Redesigning a nanobody against an ArsR/SmtB family transcription factor

The target is an ArsR/SmtB family transcription factor from Alphaproteobacteria.

Target sequence: MSIEDQYDALFKALGHRVRRRLLDLLRSGPQTTGHLCEAMHELDRCTVMQHLRVLERAGLVVVERRGRERWNHFDALPIHDLLYRAVAN

Starting nanobody, numbered sequentially along the chain: QVQLQESGGGLVQAGGSLRLSCAASGRTDGTLATGWFRQAPGKEREFVATVLAGSDSTVYADFVKGRFTLSRDNAKNMVYLQMNSLKPEDTAVYYCGALYVDDDGDEGTVGIYWGQGTQVTVSS

This is the structural model for those sequences.
Amino acid sequence: MSIEDQYDALFKALGHRVRRRLLDLLRSGPQTTGHLCEAMHELDRCTVMQHLRVLERAGLVVVERRGRERWNHFDALPIHDLLYRAVAN
Amino acid sequence: QVQLQESGGGLVQAGGSLRLSCAASGRTDGTLATGWFRQAPGKEREFVATVLAGSDSTVYADFVKGRFTLSRDNAKNMVYLQMNSLKPEDTAVYYCGALYVDDDGDEGTVGIYWGQGTQVTVSS
Repeated sequence: MSIEDQYDALFKALGHRVRRRLLDLLRSGPQTTGHLCEAMHELDRCTVMQHLRVLERAGLVVVERRGRERWNHFDALPIHDLLYRAVAN
Repeated sequence: QVQLQESGGGLVQAGGSLRLSCAASGRTDGTLATGWFRQAPGKEREFVATVLAGSDSTVYADFVKGRFTLSRDNAKNMVYLQMNSLKPEDTAVYYCGALYVDDDGDEGTVGIYWGQGTQVTVSS
């Protein structure tokens, strides 16, 4: 995958209001998918999970399984890497 | 759109300190991350440091080695770069850059916006 393809994937993941709100909820610490669904009560669970999958594929969310729960962790490194590489280096 | 303006550059002796400021104005609510970059004469612009909006998540370039500290004041929409133990090779124009969402719709456009730069000159 090219550097340009990586930038495109991150820009697309960050370009949706719902995904940015999910990341905002995760800034203070990891949260279960159930907690995120409760916080996003205007959306059904399937829709929230689709957005979480997009964030996971972009590397912005890392899922940890604790028993039957899925814990979502915000990984900010791809955002930092985007700015790091913004000057073609 | 967000507008960025750097200040605080100047002439300083090696070993000295400077504090750079990046003032953000306009539509600042779309800012996702802010960073510092620099460009020495005849060289390409290079990354210095970055911080996420709304958190303490920061990253520094390897050459910083603890000499620079990034901080911010959200109430004033300011991001700072405290530069200590300055060396002549730190001489450059320093730019503030921001990762920003241009559109408030469901599918916003994410881009990077730049300030005009502030000159830092470190004499031996």

All structures and effects described here come from computation, not from experiment.

Given A53Y and L99V in the nanobody, the model expects weaker binding than for the starting design, which remains the baseline. The backbone of A53 in CDR2 hydrogen-bonds to target R27, while L99 in CDR3 rests against target L82 and L83. The mutant cannot be placed reliably, so its contacts are unknown. A bulky tyrosine may fit poorly, or a shorter valine may leave a gap.

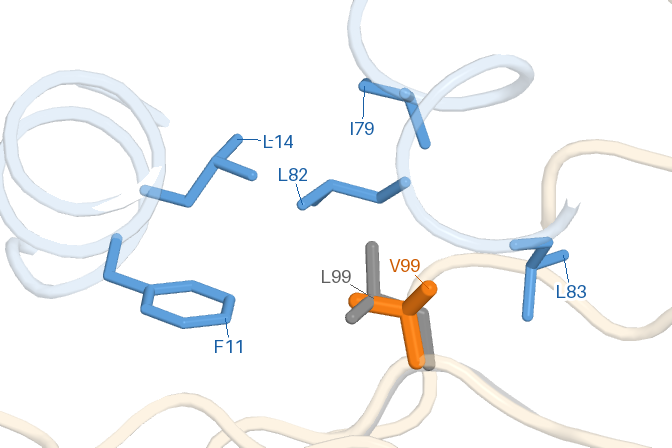
L99V beside target F11, L14, I79, L82 and L83, with the old side chain gray, the new one orange and target residues blue. Here and below, any dashes link polar atoms that lie close in one sampled model; the text follows the consensus of the predictions, so the two can differ.

Here T50S and G105S raise predicted binding, and both enter the baseline. In CDR2, T50 lies against target L83, whereas S50 hydrogen-bonds to target H80, perhaps because its hydroxyl turns more freely. In CDR3, G105 grazes target R17 and S105 has no stable contact. Target L83 also gains the binder's F47 as a partner while losing L99 and I112.

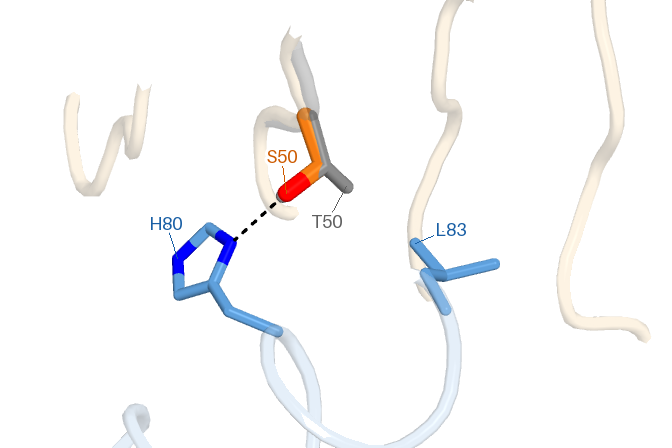
T50S with target H80 and L83.

Incorporating L32S is predicted to reduce affinity sharply, and the change is dropped. L32 in CDR1 sits against target L14, but with serine there the model finds no dependable binding arrangement. A small polar side chain probably cannot replace the hydrophobic contact between the leucines.

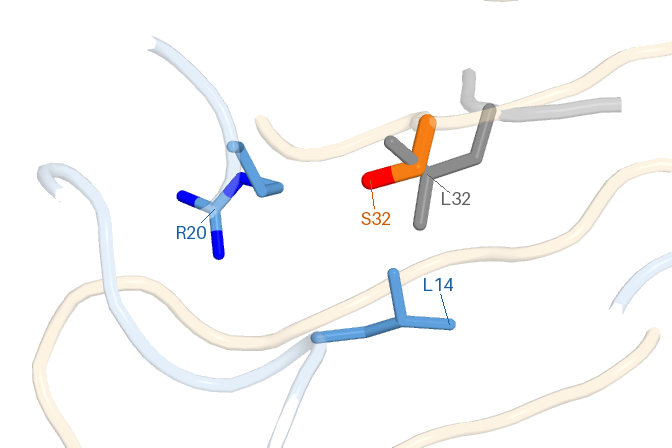
L32S with target L14 and R20.

The effect of L32I and I112P on modelled binding is strongly negative, so neither is kept. In the baseline, L32 meets target L14 and I112 in CDR3 meets target A86; the mutant's placement is uncertain. Isoleucine branches closer to the backbone than leucine, and proline restricts the backbone and removes its amide hydrogen. Either could spoil the fit.

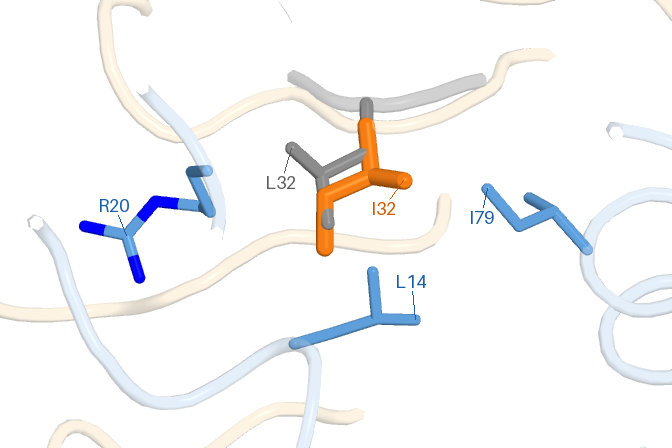
L32I with target L14, R20 and I79.

The mutant carrying V51Q and E107N is predicted to associate more readily than the baseline, and replaces it. Position 51 in CDR2 only brushes target H80 with either residue. In CDR3, E107 skims target G15 and H16, whereas N107 makes a backbone-to-backbone hydrogen bond with G15. Nearby, the binder gains backbone hydrogen bonds from D103 to target R20 and from S105 to target R17 and R20, although L52 leaves target H80. A better-seated CDR3 may explain the gain, but neither change is tested alone.

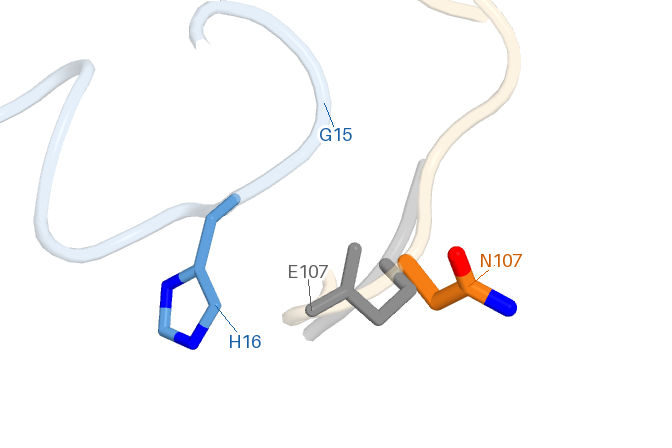
E107N with target G15 and H16.

Following S57L and L99I, the nanobody is expected to bind far less tightly, and the baseline stands. S57 in CDR2 hydrogen-bonds to target H80 through both backbone and side chain, while L57 has no lasting contact. I99 keeps target L82 and adds L83, but the binder's F47 and S50 lose that same L83. Despite some new packing by the binder's I112 and W114, the lost polar attachment at target H80 is a plausible cost.

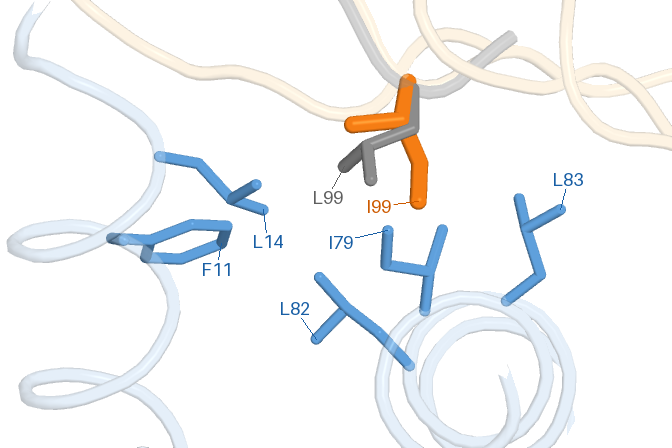
L99I with target F11, L14, I79, L82 and L83.

Given D106R and V110G, both in CDR3, the model expects greatly diminished binding, and the pair is discarded. D106 lies against target H16 and forms a salt bridge with target R17; R106, now carrying the same charge as that arginine, finds no stable partner. V110 covers target F11 and L14, whereas glycine hardly reaches F11. The backbone bonds of the binder's D103 and S105 also disappear. Both charge pairing and hydrophobic burial probably suffer.

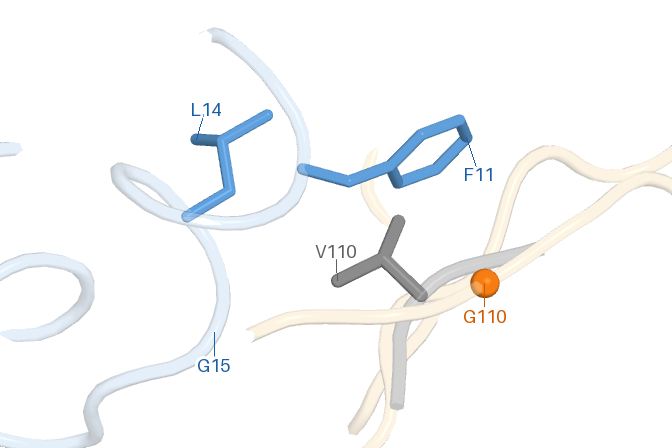
V110G with target F11, L14 and G15.

Here I112V lowers predicted binding and is not retained. In the current baseline I112 contacts target L83, as does V112, but the binder's framework residue F47 loses its hold on L83. Valine is one carbon smaller, which may be enough to loosen the hydrophobic cluster around this target leucine.

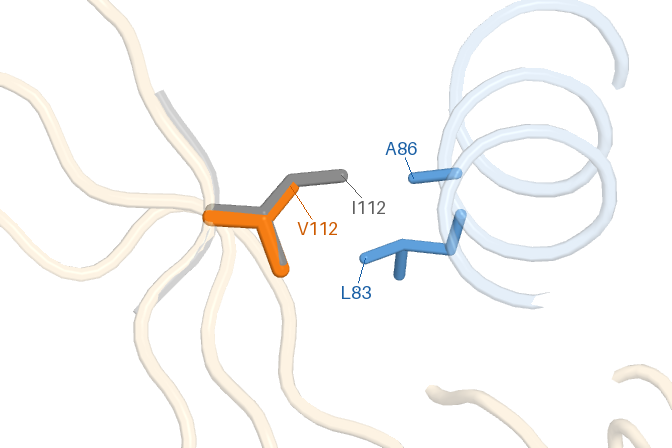
I112V with target L83 and A86.

Incorporating S50N and I112M is expected to reduce affinity, leaving the baseline unchanged. N50 preserves serine's hydrogen bond to target H80 and its contact with target L83, and also presses against H80. M112 meets target L83 as isoleucine does. However, the binder's S57 stops hydrogen-bonding to H80 and its F47 leaves L83, suggesting that the new side chains keep their own contacts at their neighbours' expense.

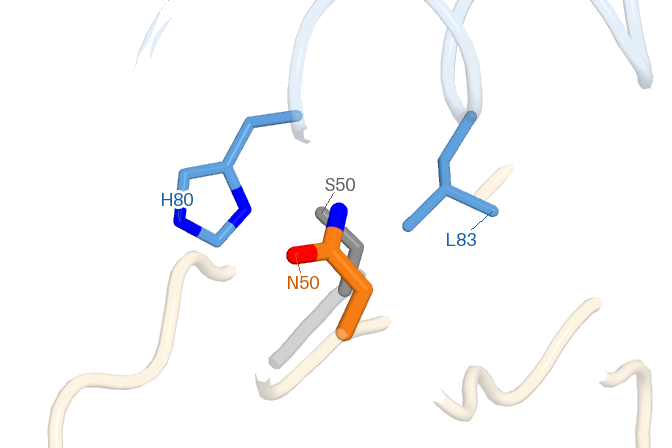
S50N with target H80 and L83.

The effect of S105A and G108N on computed binding is negative, and both are set aside. A105 lacks the backbone bonds that S105 makes to target R17 and R20. G108, also in CDR3, pairs backbone to backbone with target G15, whereas N108 lies against G15 and bonds through its side chain. The salt bridge to target R20 shifts from the binder's D104 to D103. The loop seems to settle differently, perhaps because it depends on glycine's flexibility at 108.

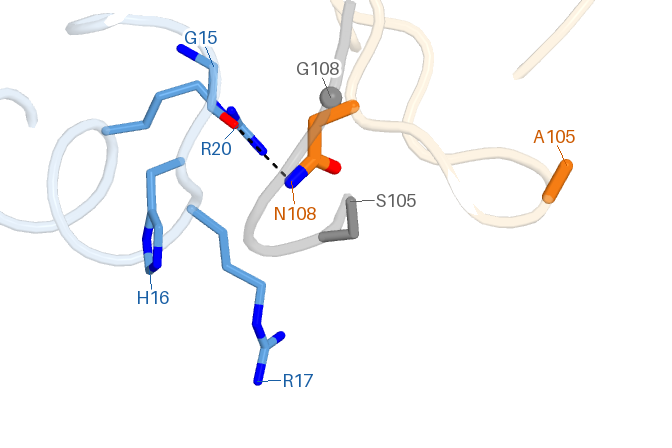
G108N and S105A with target G15, H16, R17 and R20.

With S55G and G111S, the nanobody is predicted to associate more readily, and this mutant becomes the baseline. Neither position 55 in CDR2 nor 111 in CDR3 holds a consistent target contact before or after. The binder's D56 gains a salt bridge to target R27, while its A53 and S57 lose backbone bonds to target R27 and H80, respectively. Glycine may let CDR2 turn its aspartate toward the arginine, but direct contacts do not explain the gain.

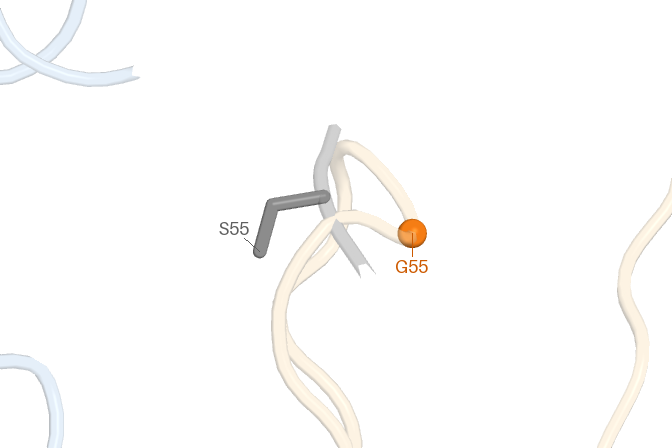
S55G, with no target residue near enough to be drawn.

Following T58L and G108K, the binder is modelled to hold the target far less tightly, so neither change stays. Position 58 in CDR2 remains at the fringe of target H80. K108 loses glycine's backbone bond to target G15 and brings a positive charge close to target R17, while the binder's D103, D104 and S105 each lose a polar contact. Repulsion and a distorted loop are both likely contributors.

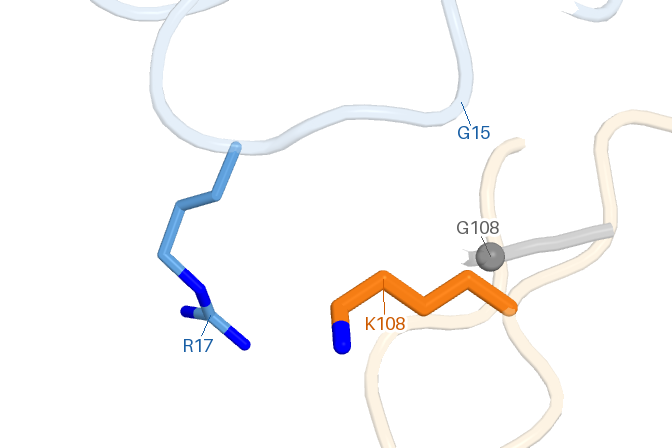
G108K with target G15 and R17.

Given G54D and L99F, the model expects much weaker binding, and the baseline is retained. G54 in CDR2 scarcely reaches target R27, whereas D54 lies against it and forms a salt bridge. L99 contacts target L82, while F99 spreads across target F11, L14, I79, L82 and L83. Yet the binder's D56 loses its own bridge to R27, and its D103 and S105 lose backbone bonds. The new aspartate may merely displace D56, and the ring may push CDR3 out of position. Extra local contacts need not improve the whole interface.

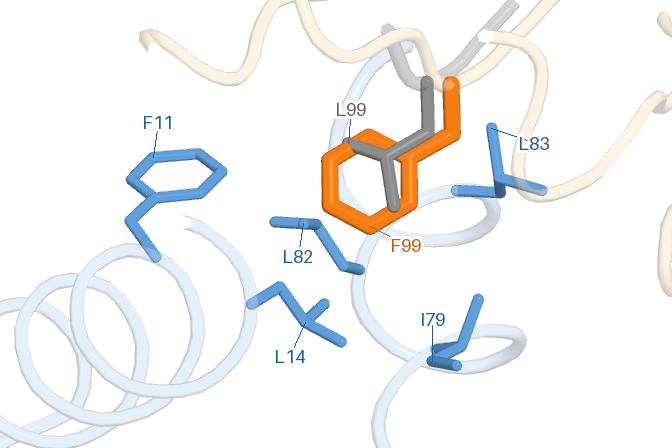
L99F with target F11, L14, I79, L82 and L83.

Here G35S raises predicted binding and joins the baseline. G35 in CDR1 is almost out of reach of target L83, but serine rests against it. In the binder's framework, F37 gives up L83 and R45 gains a hydrogen bond to the backbone of target V87. Because the change is made alone, the gain belongs to it, plausibly because a small side chain fills space that glycine leaves empty.

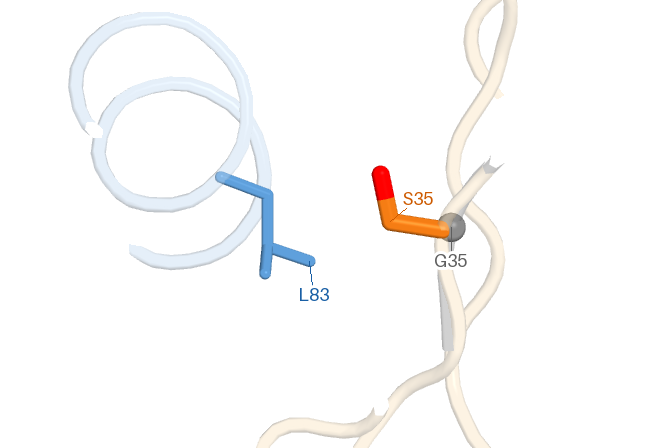
G35S with target L83.

Incorporating S50T and S105G, which restores both starting residues, is predicted to reduce affinity, so the serines stay. T50 retains the hydrogen bond to target H80 and the contact with target L83, but the binder's F47 loses L83. G105 keeps the backbone bond to target R17 and loses that to R20. Threonine's extra methyl may disturb neighbouring packing, or glycine may loosen CDR3.

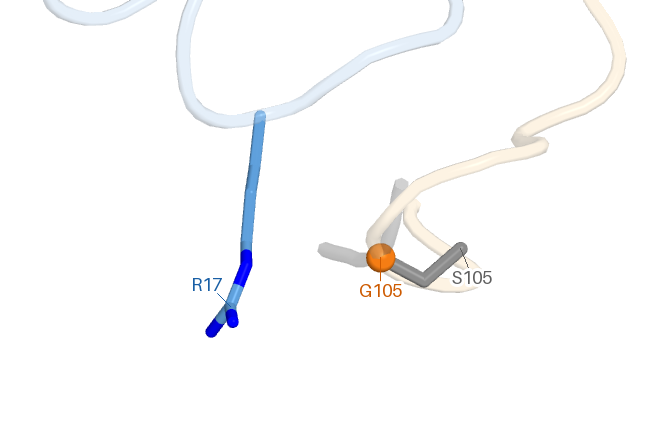
S105G with target R17.

The effect of L99T and D104Y on predicted binding is severely negative, and neither is carried forward. In the baseline, L99 contacts target L82 and D104 in CDR3 forms a salt bridge with target R20. The mutant yields no trustworthy complex. Threonine offers less hydrophobic surface and tyrosine lacks the negative charge, so either could be responsible.

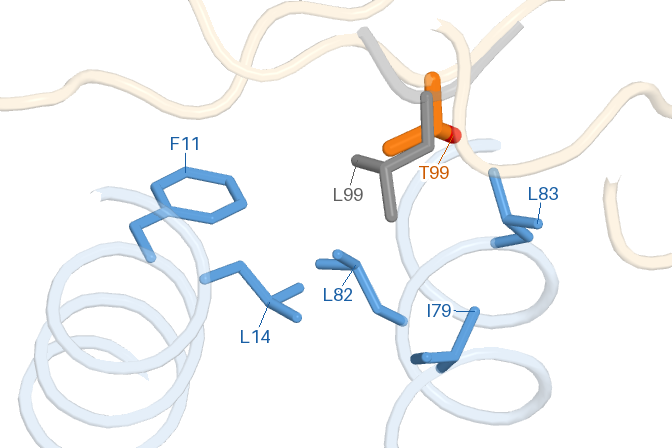
L99T, overlaid on the earlier design's pose, with target F11, L14, I79, L82 and L83.

The mutant carrying L52I and N107Y is expected to associate about as readily as the baseline, which stays in place. L52 in CDR2 covers target F74, A76 and I79; I52 exchanges F74 for H80. Position 107 by now only skirts target G15, whether asparagine or tyrosine. The binder's D56 loses its bridge to target R27, but largely preserved hydrophobic packing may account for the similar result.

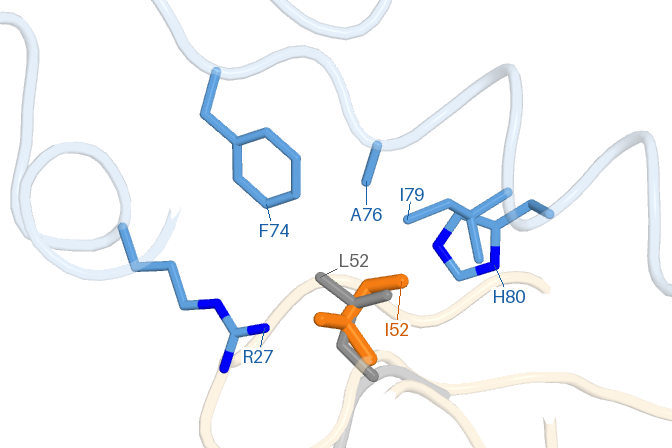
L52I with target R27, F74, A76, I79 and H80.

Following S105G and N107E, the nanobody is predicted to bind about as tightly as the baseline, and the changes are not adopted. G105 still bonds through its backbone to target R17 but not R20, and E107 leans on target H16 where N107 only grazes G15. The binder's D103 takes over the R20 salt bridge from D104, and its D106 gains a backbone bond to R17. These exchanges appear to balance, suggesting that serine is not essential at 105.

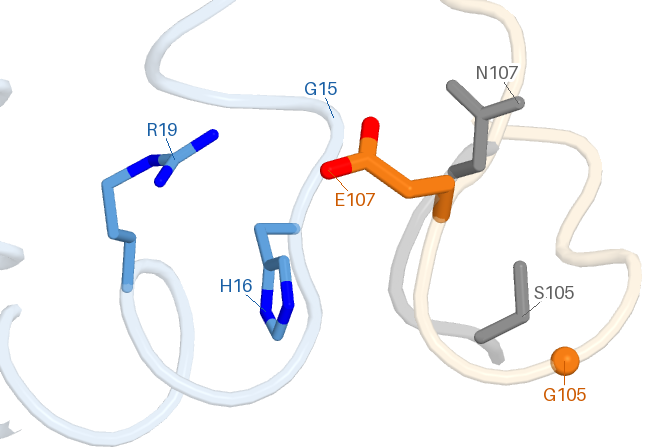
S105G and N107E with target G15, H16 and R19.

The best design carries G35S, T50S, V51Q, S55G, G105S, E107N and G111S. Its complex is modelled with confidence, and its predicted binding is far better than that of the start.

Final sequence: QVQLQESGGGLVQAGGSLRLSCAASGRTDGTLATSWFRQAPGKEREFVASQLAGGDSTVYADFVKGRFTLSRDNAKNMVYLQMNSLKPEDTAVYYCGALYVDDDSDNGTVSIYWGQGTQVTVSS

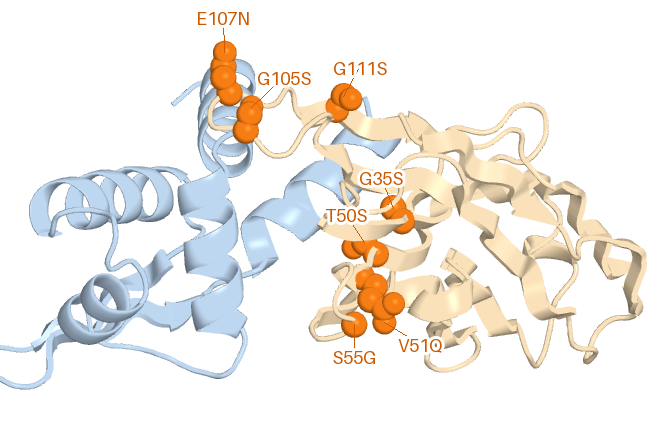
The whole final complex, with the target pale blue, the binder pale orange and side chains that differ from the start as orange spheres.

The predictions favor a binder that covers the target's hydrophobic helices with closely fitted side chains. Binder L32 and V110 cover target L14, with V110 also reaching F11; binder L52 covers target F74, A76 and I79; and binder L99 and I112 meet target L82 and L83. Framework residues F37, F47 and W114 surround target V87. Small serines suit binder positions 35 and 50 beside target L83, and serines at 50 and 57 supply hydrogen bonds to target H80.

Against the target's basic residues, the predictions favor acidic side chains and backbone hydrogen bonds. Binder D56, D104 and D106 pair with target R27, R20 and R17, respectively, while the backbone at binder positions 103, 105 and 108 fastens CDR3 to target R20, R17 and G15. Single changes argue against serine at binder position 32 and a shorter side chain at 112. Paired changes argue, less conclusively, against positive charge at 106 or 108, glycine at 110, proline at 112, and replacing S57, L99 or G108.